Design review of a minibinder against a Bacteroidota four helix bundle protein

The target was a four helix bundle protein from Bacteroidota, or possibly one domain of it.

Target sequence: MHQFSFERLNVWQRGRELCKVIYQISKSFPADERFGATQQIRRAALSITCNLAEGSSRHKAAEKARFTEIAYGSLMEVLNLLIMGVDLEFIEEKTLAETRPLIEEISNKLNKLRETQLKNAE

Starting binder sequence: HKRNKAEIDEVVKQARLDVLDVLQVNEPDAPEEDKQAFVEELMERVRRLAEENADEPDEKLQAKVLALIDEALAKFRAEQAEKRRRQ

Backbone model:
């Protein structure tokens, strides 16, 4: 059994883990945030893996890099919403602190991926 | 439809880009000369596979190329792990 190209990227695999973490964390957000912060953070988390998968399907390396950039922006949106979640007392500072290393790891891997895609762009 | 040279070149190019991305993200500590030699050898194998299957539907050729790459990447990872064990 073979994997599709995006499945081989360990940054995509770590993005899957982040999605699980974010869905669990956001269960603690107030019910009246269902269509607010909860919806926004889950959409941003899913966007990371979705854009990596879509970029993998593109033929031009420059186009792949554009999707990697969008995934990076979505990762920053997740971090922003976690910080705001602490500010608004939806989650504890401990929750943000425990999640931040995974976000930093994904950030570093997205930067390396984009770097190689731009290097190989025609 | 039977693929011409340009279509086969495109198959090889896409495989190369995918493999380079995976090696850079997944194998940052592997020596660059090992990665370069691996990529060159693998792309020759992908080209031969695409040429031998030039009349296959896109989905079937893609599946064969993906399987070849998956097997090769697993072997490369195992060889790099063995090399580190000896060091």
């Amino acid at each position: 059994m073979h994997q599709f190209s995006f499945e081989r990227l360990n940054v995509w695999q770590r993005g899957r883990e982040l999605c699980k973490v974010i869905y669990q964390i956001s269960k603690s957000f107030p019910a009246d945030e269902r269509f607010g912060a909860t919806q926004q953070i889950r959409r941003a988390a899913l966007s990371i893996t979705c854009n990596l998968a879509e970029g993998s399907s593109r033929h031009k390396a420059a186009e792949k890099a554009r999707f990697t950039e969008i995934a990076y922006g979505s990762l920053m949106e997740v971090l922003n919403l976690l910080i705001m979640g602490v500010d608004l007392e939806f989650i504890e500072e401990k929750t943000l602190a425990e999640t931040r290393p995974l976000i930093e790891e994904i950030s570093n891997k997205l930067n390396k991926l984009r770097e190689t895609q731009l290097k190989n762009a025609e | 439809h039977k693929r011409n040279k340009a279509e086969i070149d495109e198959v090889v190019k896409q495989a190369r880009l995918d493999v380079l991305d995976v090696l850079q993200v997944n194998e940052p500590d592997a020596p660059e000369e090992d990665k370069q030699a691996f990529v060159e050898e693998l792309m020759e194998r992908v080209r031969r596979l695409a040429e031998e299957n030039a009349d296959e539907p896109d989905e079937k050729l893609q599946a064969k190329v993906l399987a070849l790459i998956d097997e090769a990447l697993a072997k490369f990872r195992a060889e790099q792990a063995e090399k580190r064990r000896r060091q």

All structures, and all judgments of whether binding rose, fell or held, were computed rather than measured.

1. The first round changed the binder's E to G at position 10 and N to F at position 26, both in helix 1. E10 had grazed target H59, while N26 had hydrogen-bonded to target N10 and to the backbone of target R8 and N10. The prediction was that the pair greatly weakened binding, so the starting design remained the reference, the best so far. No reliable pose emerged. Phenylalanine cannot replace an amide's hydrogen bonds and glycine can loosen a helix, so either might have contributed.

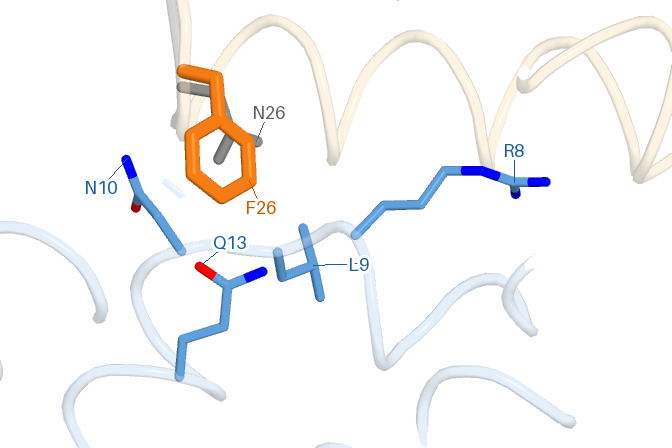
N to F at position 26, overlaid on the earlier pose near target R8, L9 and N10, with the old side chain gray, the new one orange and target residues blue. Each close-up shows one of several predicted models, with close polar atoms joined by dashes; the text follows the consensus of the predictions, so the two can differ.

2. This round combined E to D at position 10 with L to Q at position 17. E10 had brushed target H59, and L17 had rested against target K64 and N120. The computed result was no real difference in affinity, and the reference stayed. The binder docked differently, with Q17 meeting target N10 and hydrogen-bonding to target K109, and D10 making no lasting contact. The tie therefore said little about either substitution in the original pose.

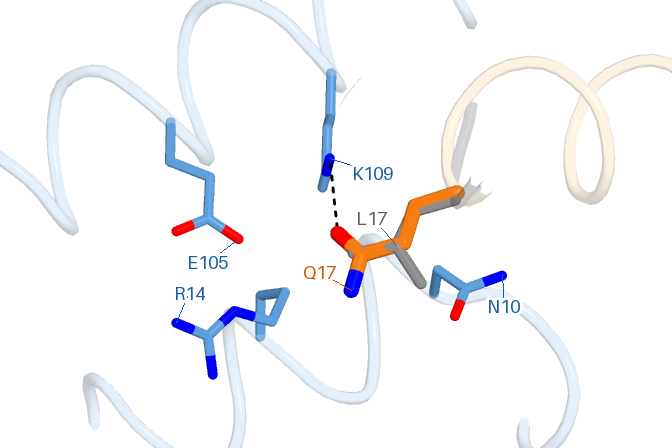
L to Q at position 17, with the old binder overlaid on the new pose, near target N10 and K109.

3. The substitution was Q to K at position 14 in helix 1, where glutamine had leaned on target H59 and hydrogen-bonded to its backbone. The mutant's predicted binding was enhanced, and it became the reference. K14 hydrogen-bonded to the backbone of target S56 and lay against R58 and H59, despite the like charge of target K64 nearby. Binder E10 gained a hydrogen bond to target H59, and binder D21 gained a salt bridge to target K64 and a hydrogen bond to Q117. The benefit may have come from helix 1 settling differently.

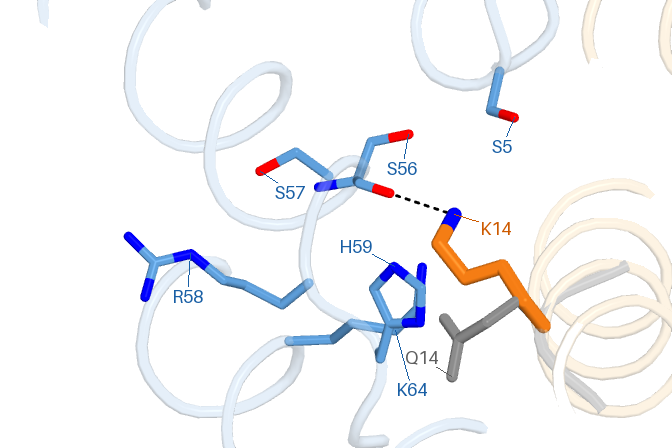
Q to K at position 14, near target S56, R58, H59 and K64.

4. The round tested L to D at position 66 in helix 3. Leucine had touched target H2 and F4, with its backbone hydrogen-bonded to target R8. With aspartate there, modelled affinity rose, and the substitution was carried forward. D66 kept the H2 contact and backbone bond and added a salt bridge to R8. That charge pairing probably outweighed the loss of the F4 contact and of packing by binder K14 on target R58 and binder D18 on target S5.

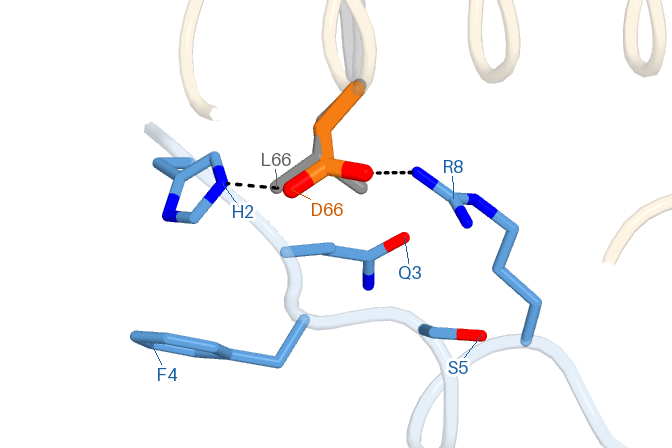
L to D at position 66, near target H2, F4 and R8.

5. Here K to Q at position 14 came with K to E at position 75. K14 had engaged target H59 and the S56 backbone, while K75 in helix 3 had no consistent target contact. Predicted affinity stood about level with the reference, which was retained. Q14 recovered its bond to the H59 backbone, E75 stayed off the target, and binder D21 lost target Q117. Lysine thus seemed dispensable in this background, though the second substitution blurred the comparison.

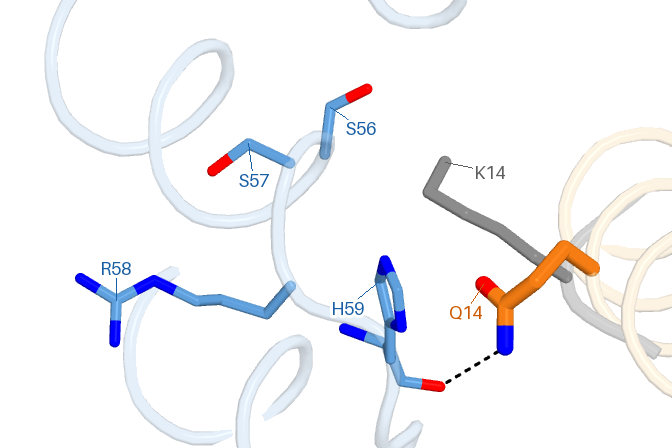
K to Q at position 14, near target S56 and H59.

6. The substitution was D to H at position 18 in helix 1. Aspartate had formed a hydrogen bond with target S5 and a salt bridge with target K64. Bearing histidine, the binder was predicted to bind far less strongly, and it was set aside. It could not be placed with confidence. A bulkier, mostly neutral ring was probably a poor partner for K64.

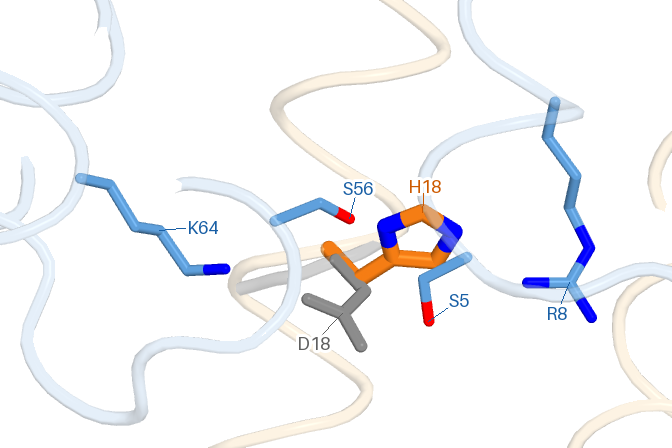
D to H at position 18, near target S5 and K64.

7. This round made D to T at position 21 in helix 1, where aspartate had contacted target L113 and Q117 and hydrogen-bonded to the latter. The expected effect was much weaker binding, so the reference held. T21 instead touched target T116 and hydrogen-bonded to N120, while binder K14 lost target H59 and binder L17 lost target A61. The branched, uncharged side chain apparently shifted how the helix sat.

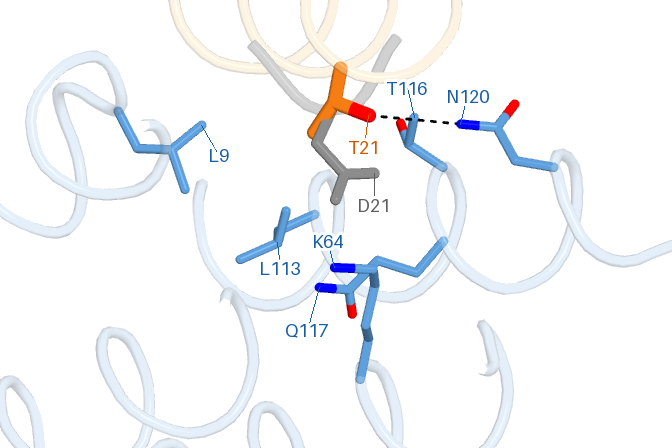
D to T at position 21, near target L113, T116, Q117 and N120.

8. The round tested N to E at position 26, whose amide had bonded to target N10 and the backbone of R8 and N10. The computed verdict was a large loss in affinity, and the variant was dropped. No dependable pose was found. Glutamate is longer and its side chain cannot donate hydrogen bonds, which probably made it a poor match for that backbone.

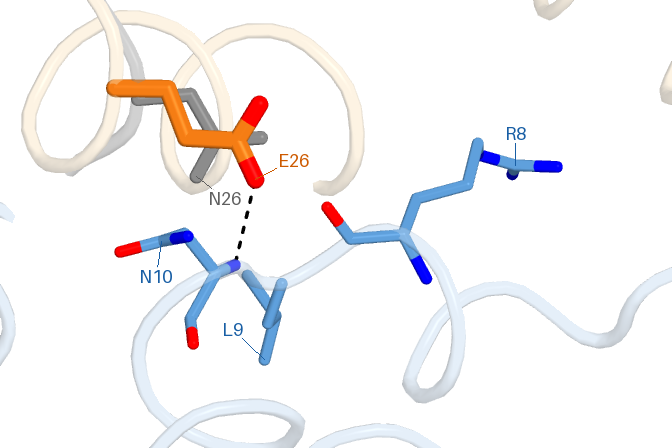
N to E at position 26, near target R8, L9 and N10.

9. D to E at position 18 was paired with D to P at position 70 in helix 3. D18 had bonded to target S5 and K64, and D70 had formed a salt bridge with target R8. The mutant's modelled binding was diminished, and the reference stood. E18 still touched S5 but paired with R8 instead of K64, P70 merely rested on R8, and binder D21 lost target Q117. Either the longer acid or proline's disruption of the helix could have been responsible.

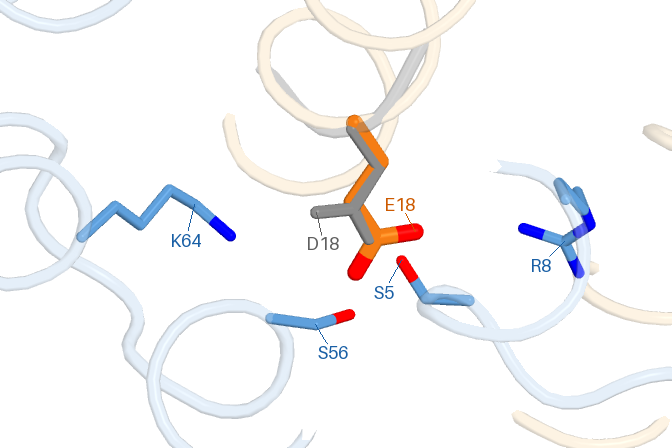
D to E at position 18, near target S5, R8 and K64.

10. The substitution was I to N at position 69 in helix 3, where isoleucine had lain against target R8. With asparagine there, predicted affinity fell, and the substitution was not kept. N69 made no lasting contact, and binder D66 lost its salt bridge to R8, although binder D70 now packed against R8 and binder D18 against target S5. Isoleucine probably helped hold the arginine in position for charge pairing.

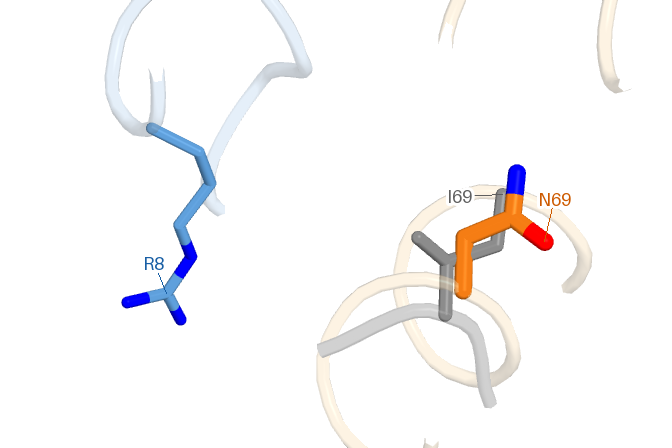
I to N at position 69, beside target R8.

11. This round made D to V at position 70, the site of a salt bridge to target R8. Computed affinity stood roughly level with the reference, which stayed in place. V70 nestled against target Q3 and R8, while binder D66 lost its backbone hydrogen bond to R8. The new packing may have compensated, with D66 still supplying a negative charge.

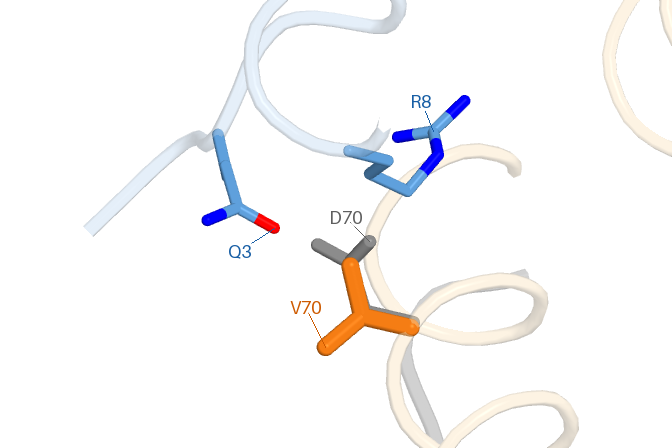
D to V at position 70, near target Q3 and R8.

12. The round tested D to S at position 18, which had engaged target S5 and K64. Bearing serine, the binder was expected to bind less strongly, and the reference was kept. S18 preserved the hydrogen bond to S5 but not the salt bridge. With the histidine and glutamate variants, this suggested that the site needed a short acid aimed at K64.

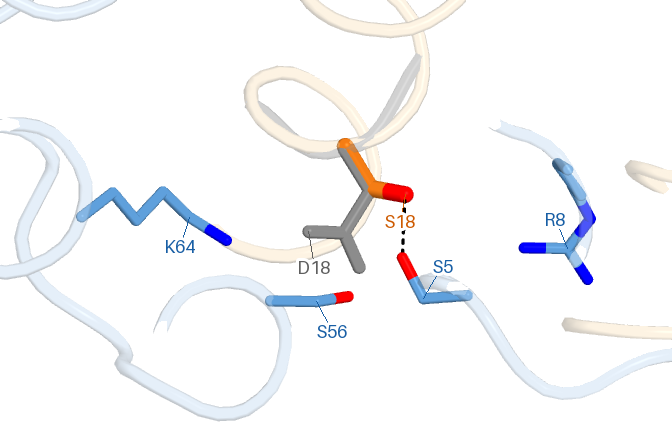
D to S at position 18, near target S5 and K64.

13. The substitution was N to K at position 26, the hydrogen-bonding partner of target R8 and N10. The prediction was sharply weakened binding, and lysine was not adopted. The model gave no trustworthy pose. Since glutamate had fared similarly, the amide's length and geometry seemed to matter more than charge.

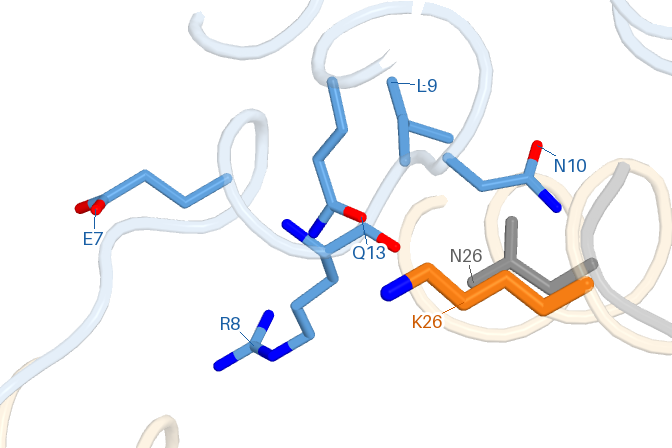
N to K at position 26, overlaid on the earlier pose near target R8, L9 and N10.

14. This round made V to D at position 22 in helix 1, where valine had sat against target R8. The modelled outcome was a steep loss in affinity, leaving the reference unchanged. The binder had no well-defined placement. Although an acid near R8 had helped at position 66, this site probably needed nonpolar contact and penalized burying a charge.

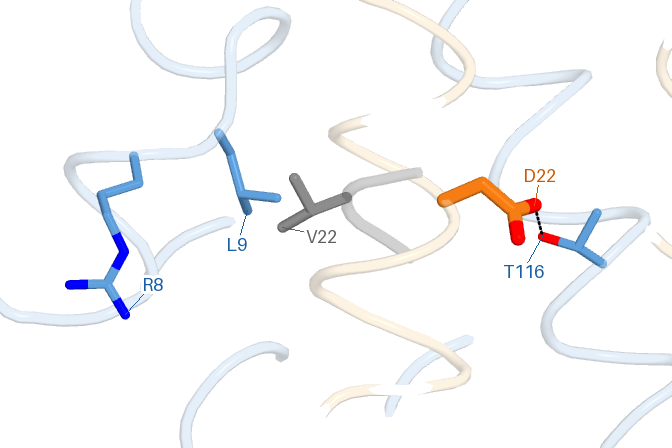
V to D at position 22, near target R8 and L9.

15. The round tested N to L at position 26, where asparagine had bonded to target N10 and the neighboring backbone. The mutant's predicted binding was greatly diminished, and it was discarded. Again no reliable pose appeared. Leucine roughly matches asparagine in size but has no polar groups, which pointed to the hydrogen bonds as the requirement.

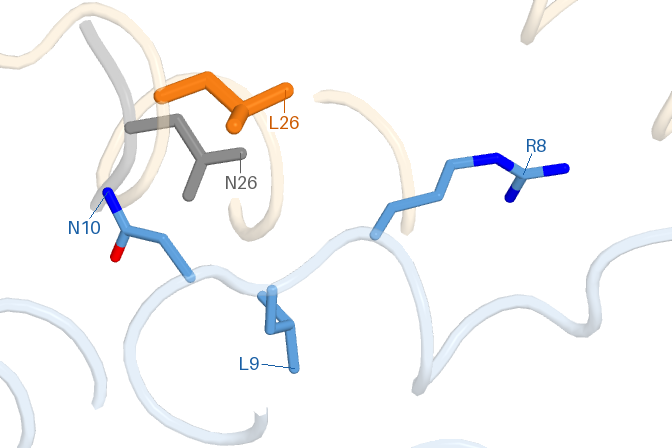
N to L at position 26, overlaid on the earlier pose near target R8, L9 and N10.

16. D to N at position 21 came with I to R at position 69. D21 had contacted target L113 and Q117, and I69 had supported target R8. With both substitutions, expected affinity fell a long way, and the reference remained. No convincing pose was obtained. R69 may have repelled R8, and N21 removed a negative charge, but their effects could not be separated.

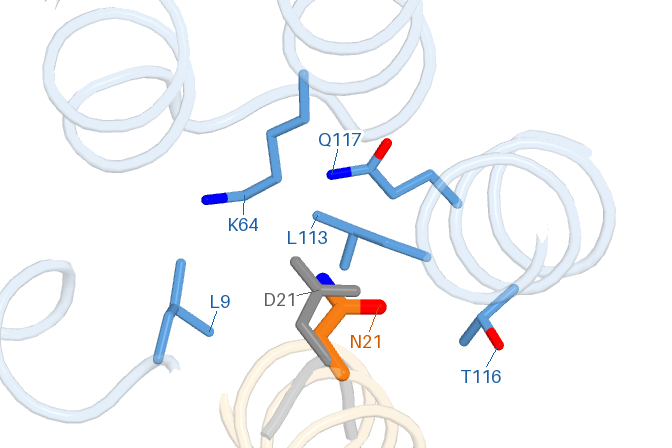
D to N at position 21, near target L113 and Q117.

17. This round combined F to V at position 38 in helix 2 with A to H at position 63 in helix 3. F38 had made no consistent target contact, and A63 had touched target H2. Predicted affinity stood above that of the reference, and both substitutions were carried forward. V38 remained off the target, and H63 still met H2. The contacts did not explain the gain, and neither substitution could be credited alone.

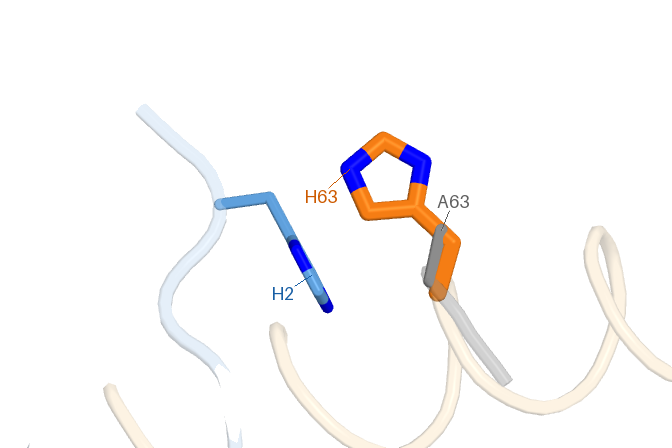
A to H at position 63, beside target H2.

The best design overall came from round 17 and was predicted to bind far better than the start, with a confidently modelled interface. It carried Q to K at position 14, F to V at position 38, A to H at position 63 and L to D at position 66.

Final binder sequence: HKRNKAEIDEVVKKARLDVLDVLQVNEPDAPEEDKQAVVEELMERVRRLAEENADEPDEKLQHKVDALIDEALAKFRAEQAEKRRRQ

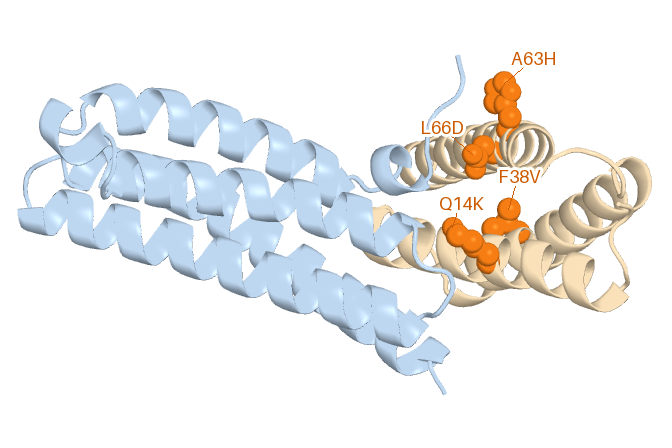
The final complex, with the target pale blue, the binder pale orange and side chains that differ from the start as orange spheres.

The predictions favored a binder whose helix 1 presented asparagine at 26 to target N10 and the R8 and N10 backbone, aspartate at 18 to target S5 and K64, and aspartate at 21 to target Q117. Lysine at 14 was favored, though glutamine seemed workable. Binder L17, Q24 and V25 added packing, with Q24 and V25 never varied. Around target R8, the predictions favored nonpolar side chains at binder positions 22 and 69 and an acid at 66, while 70 accepted aspartate or valine. They argued against replacing N26, D18 or D21, putting an acid at 22, or making 69 polar.